Engineer: A glycine sits amid acidic side chains on a helical face of our target, the DUF4351 domain-containing protein from Desulfofundulus. The binder is a nanobody, numbered sequentially rather than by an antibody scheme.

Target: MITNLEITLEEMQQQAEMRGLIKGRAEGEARGKVEAKQDAICKYLRRRFGDASAGLQRKVREMTSLEVLDGVMEELFAANTLEEAQAIIRDGMERFMQ

Starting nanobody: QVQLQESGGGLVQAGGSLRLSCAASGITISSHNSAWYRQTPGKQRERIAIIYLTGATMYVDSVKGRFTISRDDAKNTMYLQMNSLIPEDTAVYYCNLHRYTPSGKEQFWGRGTQVTVSS

Analyst: Every structure and outcome here is computed from a predicted interface, not measured.

Engineer: The first step is Asn33→Ser + Tyr52→Phe + His98→Lys + Pro102→Ser. The binder's Tyr52, in CDR2, lies against target Gly71, Glu74 and Glu75. Its Asn33 in CDR1 and His98 in CDR3 graze target Glu75, and CDR3's Pro102 rests on target Glu84. Does this reduce predicted binding?

Analyst: Yes, sharply. No reliable bound arrangement emerges, and the combination hides which replacement is responsible.

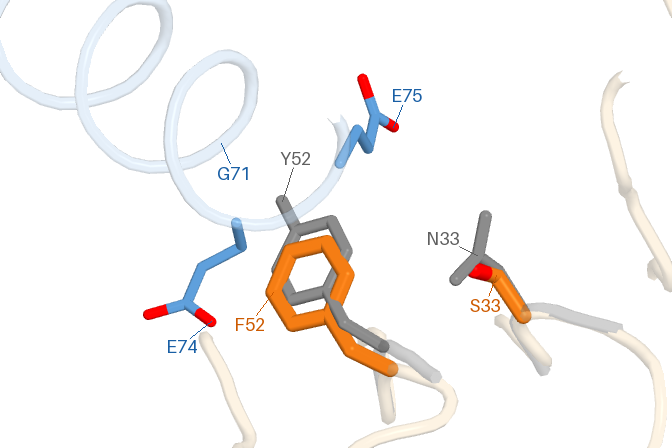
Tyr52→Phe + Asn33→Ser overlaid on the parent pose near target Gly71, Glu74 and Glu75, with old side chains gray, new ones orange and target residues blue. The close-ups each come from a single predicted structure, whose polar contacts are dashed; a bond that most other predictions lack is treated as absent in the text.

Engineer: Would Tyr52→Phe alone, changing the ring over target Gly71, make the binder better?

Analyst: Probably not; it looks much worse. The placement becomes uncertain. Only a hydroxyl is removed, so it seems to matter here, though the contacts don't show why.

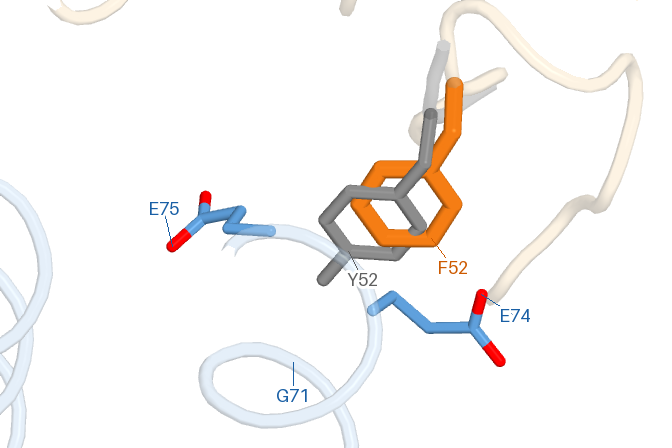
Tyr52→Phe overlaid on the parent pose beside target Gly71, Glu74 and Glu75.

Engineer: Say whether Tyr52→His, at that same contact, raises predicted binding.

Analyst: It doesn't; it lowers it greatly. Again there is no dependable complex. A smaller, more polar ring may cover the surface at the glycine poorly.

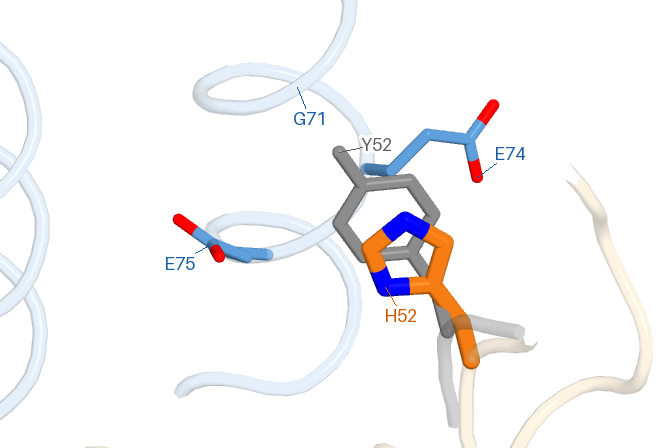
Tyr52→His overlaid on the parent pose beside target Gly71, Glu74 and Glu75.

Engineer: CDR3's Tyr100 contacts target Glu75, Ala87, Ile88 and Asp91, hydrogen bonding to the aspartate. With Tyr100→Phe, does the binder hold on any differently?

Analyst: Yes, it is predicted to hold on better, and this becomes the parent sequence. The ring keeps its neighbours without the hydrogen bond. Perhaps that bond doesn't repay the cost of stripping water from the hydroxyl.

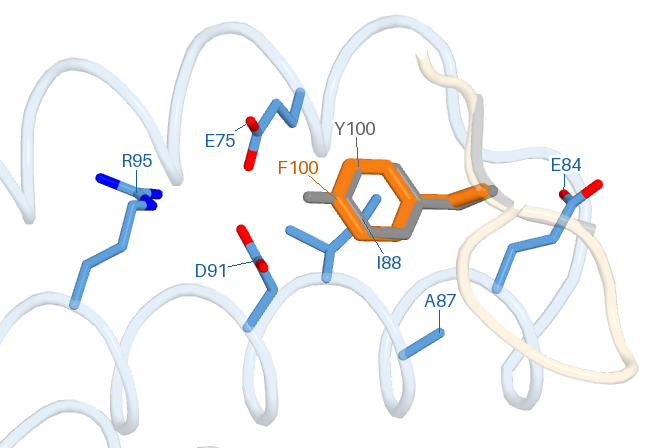
Tyr100→Phe among target Glu75, Ala87, Ile88 and Asp91.

Engineer: Rate Asn33→Ser + Tyr52→Arg + Phe100→Leu + Pro102→Phe for affinity. The old residues span the site, from target Gly71 and Glu75 to Glu84 and Ile88.

Analyst: Strongly negative, by prediction. The nanobody finds no convincing position. Losing both central aromatic rings is a plausible cause, though not an isolated one.

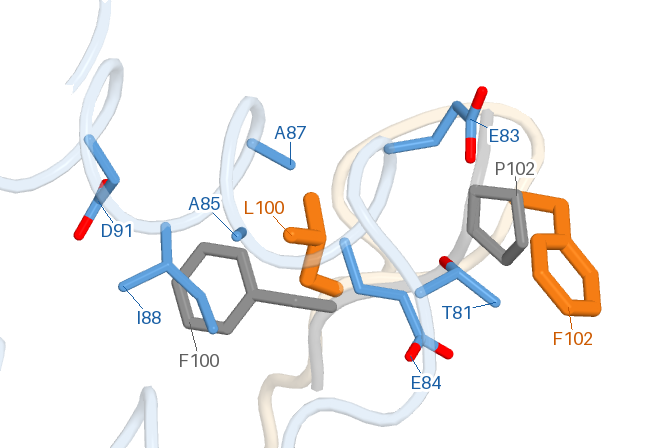
Phe100→Leu + Pro102→Phe overlaid on the parent pose near target Glu84, Ala87 and Ile88.

Engineer: Take Thr54→Ser + Thr101→Tyr + Pro102→Ala + Lys105→Leu. Binder Thr54 hydrogen bonds to target Glu74 and touches Phe77. In CDR3, Thr101 skims target Glu83, Glu84 and Ala87, Pro102 meets target Glu84, and Lys105 forms a salt bridge with target Asp91. Is the variant predicted to bind more strongly?

Analyst: No, it appears to bind far more weakly. Ser54 keeps the hydrogen bond and binder Asn33 gains one to target Glu75, but Tyr101 and Ala102 make only glancing contact, and Leu105 nothing lasting. The lost salt bridge and thinner packing may both contribute.

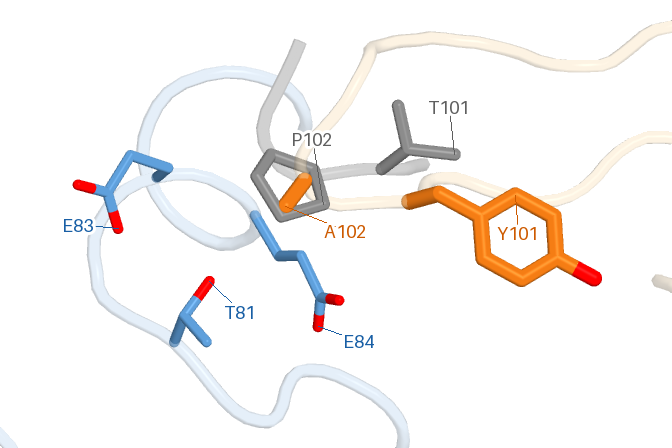
Pro102→Ala + Thr101→Tyr near target Thr81, Glu83 and Glu84.

Engineer: In CDR2, Leu53 rests on target Ala78, and Met58 on target Glu67 and Asp70. Does Tyr52→Phe + Leu53→Lys + Met58→Ile + Phe100→Tyr, which also alters both central rings, reduce predicted binding?

Analyst: Yes, by a wide margin. The binder shifts: Lys53 hardly reaches Ala78, Ile58 retains only Asp70, and Thr54 leaves target Phe77. Tyr100 hydrogen bonds to target Glu75 and Asp91, and binder His98 to Glu75, apparently without making up for the lost packing.

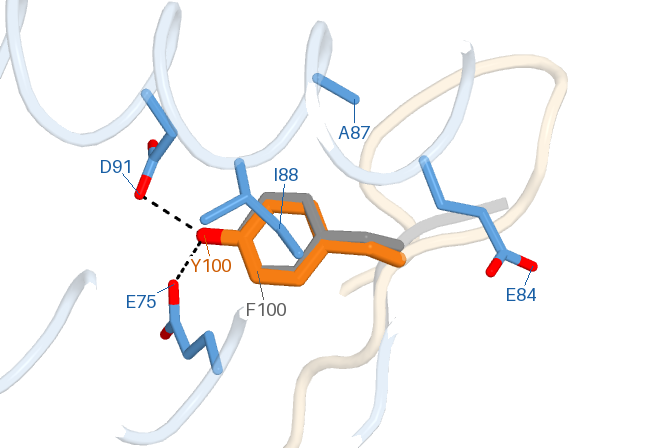
Phe100→Tyr among target Glu75, Ala87, Ile88 and Asp91.

Engineer: Would Tyr52→Phe alone, over target Gly71, help now that the parent sequence carries Phe100?

Analyst: Probably not; it looks far worse. There is no trustworthy pose, so Phe100 seems insufficient to make that hydroxyl dispensable.

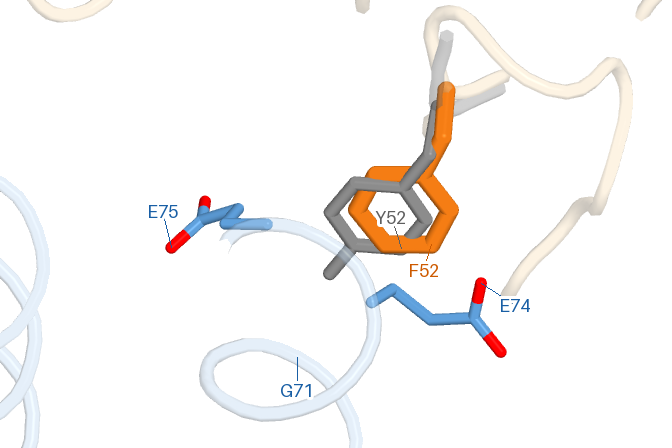
Tyr52→Phe overlaid on the parent pose at target Gly71, Glu74 and Glu75.

Engineer: Say whether Asn33→Ser + His98→Leu + Pro102→Ala + Lys105→Asp raises predicted binding. The first two positions brush target Glu75; the others meet target Glu84 and Asp91.

Analyst: It doesn't; it lowers it steeply. The complex is unresolved. An aspartate facing target Asp91 could turn attraction into repulsion, though the other replacements may share the blame.

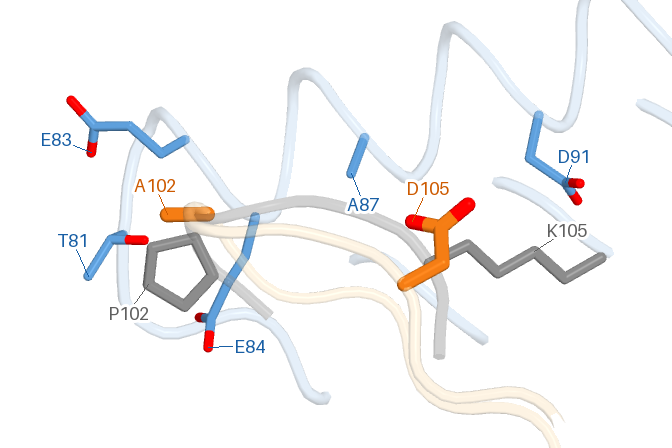
Pro102→Ala + Lys105→Asp overlaid on the parent pose near target Glu84 and Asp91.

Engineer: If Phe100→Val replaces the ring against target Glu75, Ala87, Ile88 and Asp91, does the hold change?

Analyst: Yes, it is predicted to lose much of its hold. No clear binding mode remains. Valine is probably too short to span that patch.

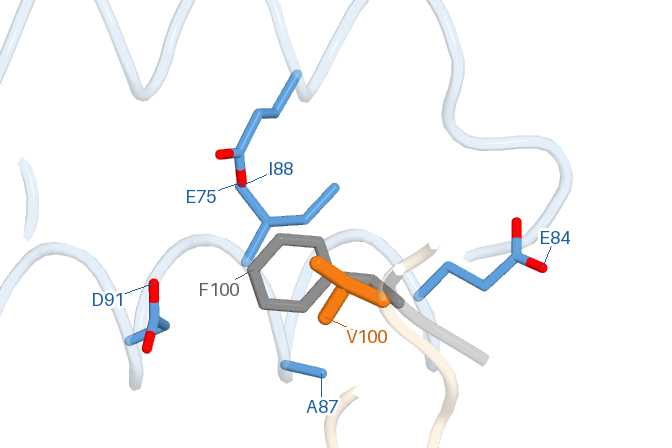
Phe100→Val overlaid on the parent pose among target Glu75, Ala87, Ile88 and Asp91.

Engineer: Rate Asn33→Ser + Tyr52→Phe + Leu53→Lys + Met58→Gln for affinity. On the target, the old residues respectively graze Glu75, cover Gly71, touch Ala78, and lie along Glu67 and Asp70.

Analyst: Positive, by prediction, and this becomes the parent sequence. Binder Ser33 and His98 now hydrogen bond to target Glu75, and Gln58 to the backbone of target Glu67. Phe52 and Lys53 keep their predecessors' packing, while Thr54 leaves target Phe77. The new polar bonds may explain why Phe52 is now tolerated, but no single replacement can take the credit.

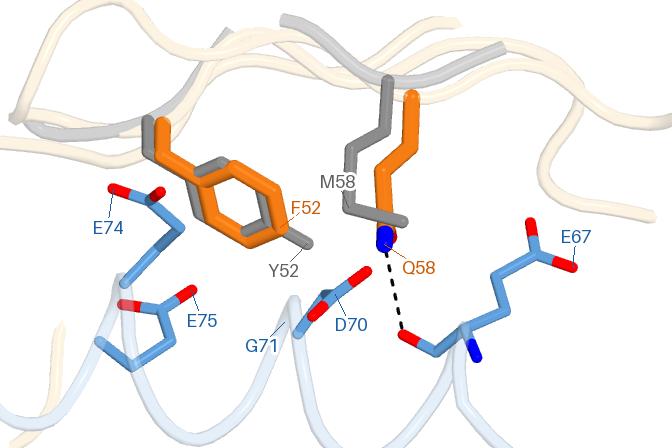
Tyr52→Phe + Met58→Gln along target Glu67, Asp70, Gly71, Glu74 and Glu75.

Engineer: Binder Phe100 still spans target Glu75, Ala87, Ile88 and Asp91. Is Phe100→Val predicted to bind more strongly in this setting?

Analyst: No, it appears much weaker. Valine reaches Ala87 and Ile88 but neither acidic residue, supporting the idea that hydrophobicity without reach is insufficient.

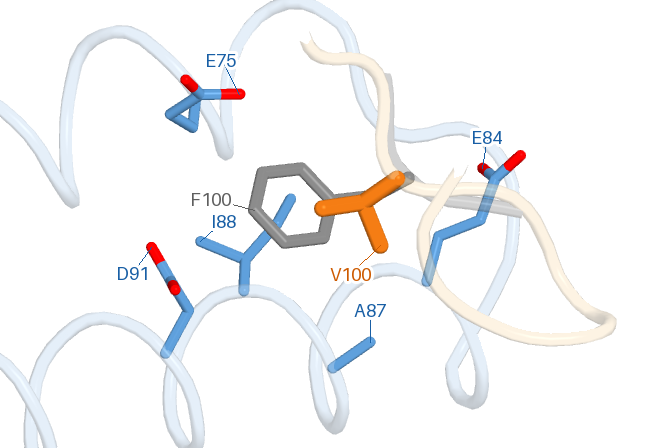
Phe100→Val among target Glu75, Ala87, Ile88 and Asp91.

Engineer: Does Phe100→Gln, on that same patch, reduce predicted binding?

Analyst: Yes, severely. The binder cannot be placed reliably. Glutamine is longer than valine, but a flexible amide probably suits target Ala87 and Ile88 poorly.

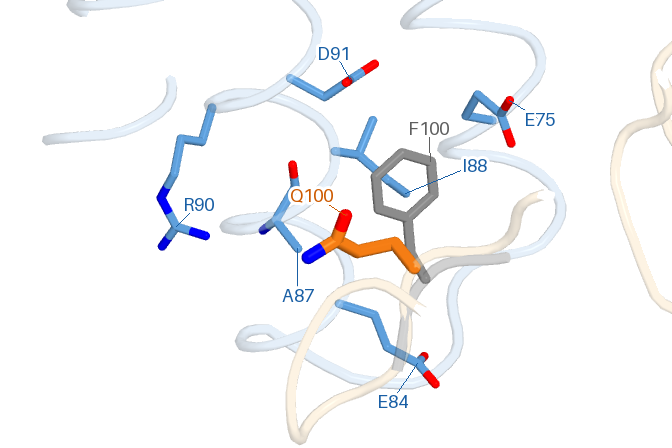
Phe100→Gln overlaid on the parent pose among target Glu75, Ala87, Ile88 and Asp91.

Engineer: Would Ser33→Thr + Phe52→Tyr + Ala56→Lys + Gly104→Val make the binder better? Ser33 bonds to target Glu75, Phe52 covers target Gly71, CDR2's Ala56 touches target Glu74, and CDR3's Gly104 skims target Ala87.

Analyst: Probably not; it looks much worse. Thr33 and Tyr52 preserve their contacts, Lys56 adds a salt bridge to Glu74, and Val104 has no stable partner. That hardly explains the drop, though losing glycine might strain the loop.

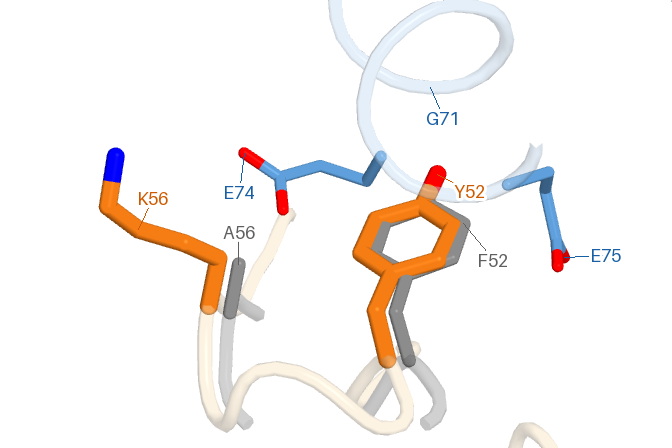
Phe52→Tyr + Ala56→Lys beside target Gly71, Glu74 and Glu75.

Engineer: Say whether Phe52→Tyr + Gln58→Arg + Phe100→Ile + Pro102→Ala raises predicted binding. This changes both central rings and the partners of target Glu67 and Glu84.

Analyst: It doesn't; it lowers it greatly. Tyr52 and Ile100 keep the same neighbours, and Arg58 trades the backbone bond for salt bridges with target Asp70 and Glu74. Ala102 meets target Glu83 instead, and binder Lys105 loses its packing against target Asp91. Added charge pairing may not offset a disturbed CDR3.

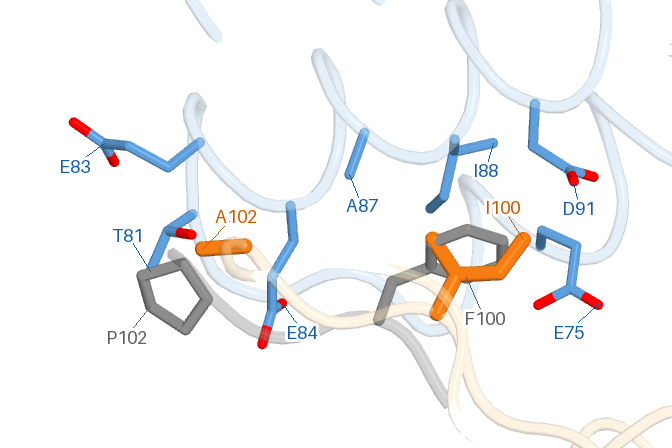
Phe100→Ile + Pro102→Ala near target Glu83, Glu84, Ala87, Ile88 and Asp91.

Engineer: In CDR2, Ile50 brushes target Glu75, while Tyr59 brushes target Glu67, Gln58's partner. Phe100 covers target Ala87 and Ile88. Does Ile50→Gly + Gln58→Phe + Tyr59→Phe + Phe100→Trp change the hold?

Analyst: Yes, the predicted hold is far weaker. No credible complex appears. Tryptophan might be too bulky, Phe58 cannot make glutamine's hydrogen bond, and Gly50 could loosen CDR2, but these effects aren't separable.

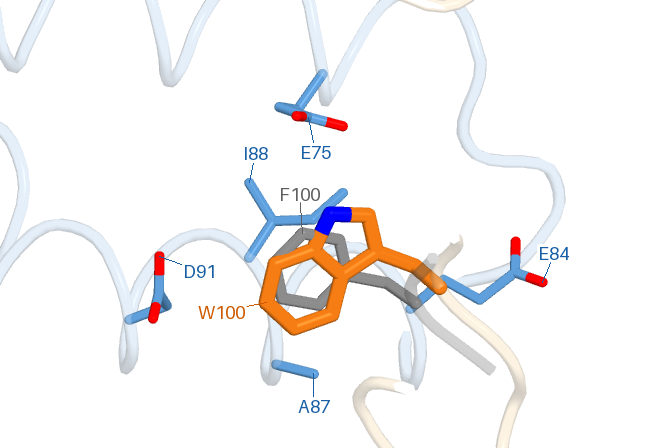
Phe100→Trp overlaid on the parent pose among target Glu75, Ala87, Ile88 and Asp91.

Engineer: Which design comes out best overall?

Analyst: The one carrying Asn33→Ser + Tyr52→Phe + Leu53→Lys + Met58→Gln + Tyr100→Phe. It is predicted to be far better than the start, with a confidently modelled interface.

Its sequence: QVQLQESGGGLVQAGGSLRLSCAASGITISSHSSAWYRQTPGKQRERIAIIFKTGATQYVDSVKGRFTISRDDAKNTMYLQMNSLIPEDTAVYYCNLHRFTPSGKEQFWGRGTQVTVSS

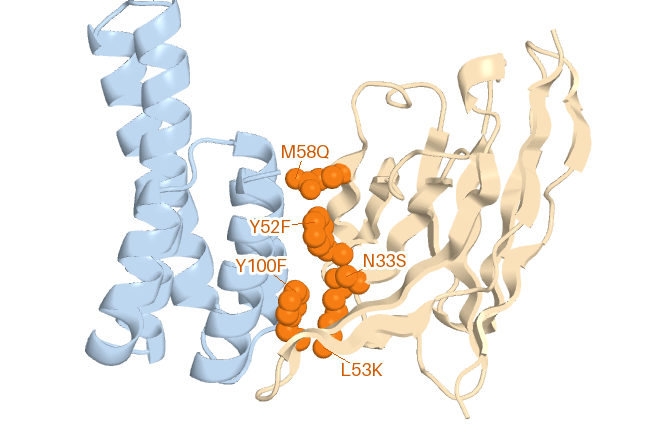
The whole final complex, with the target pale blue, the binder pale orange and side chains that differ from the start as orange spheres.

Engineer: So what does this target want from a binder?

Analyst: The predictions favor two aromatic rings surrounded by polar contacts. At binder position 100, phenylalanine does best over target Ala87 and Ile88. Position 52 covers target Gly71 with tyrosine, or with phenylalanine when Ser33, Lys53 and Gln58 accompany it. Around them, they favor hydrogen bonds from Ser33 and His98 to target Glu75, Thr54 to target Glu74, and Gln58 to the target backbone at Glu67. Pro102 against target Glu84 and Lys105 against target Asp91 look worth keeping, though neither is changed alone.

They argue against valine or glutamine at 100, and against phenylalanine or histidine as a lone replacement for Tyr52. Acidic as this surface is, they also caution against counting on extra salt bridges, since the combinations that gain them still fare much worse.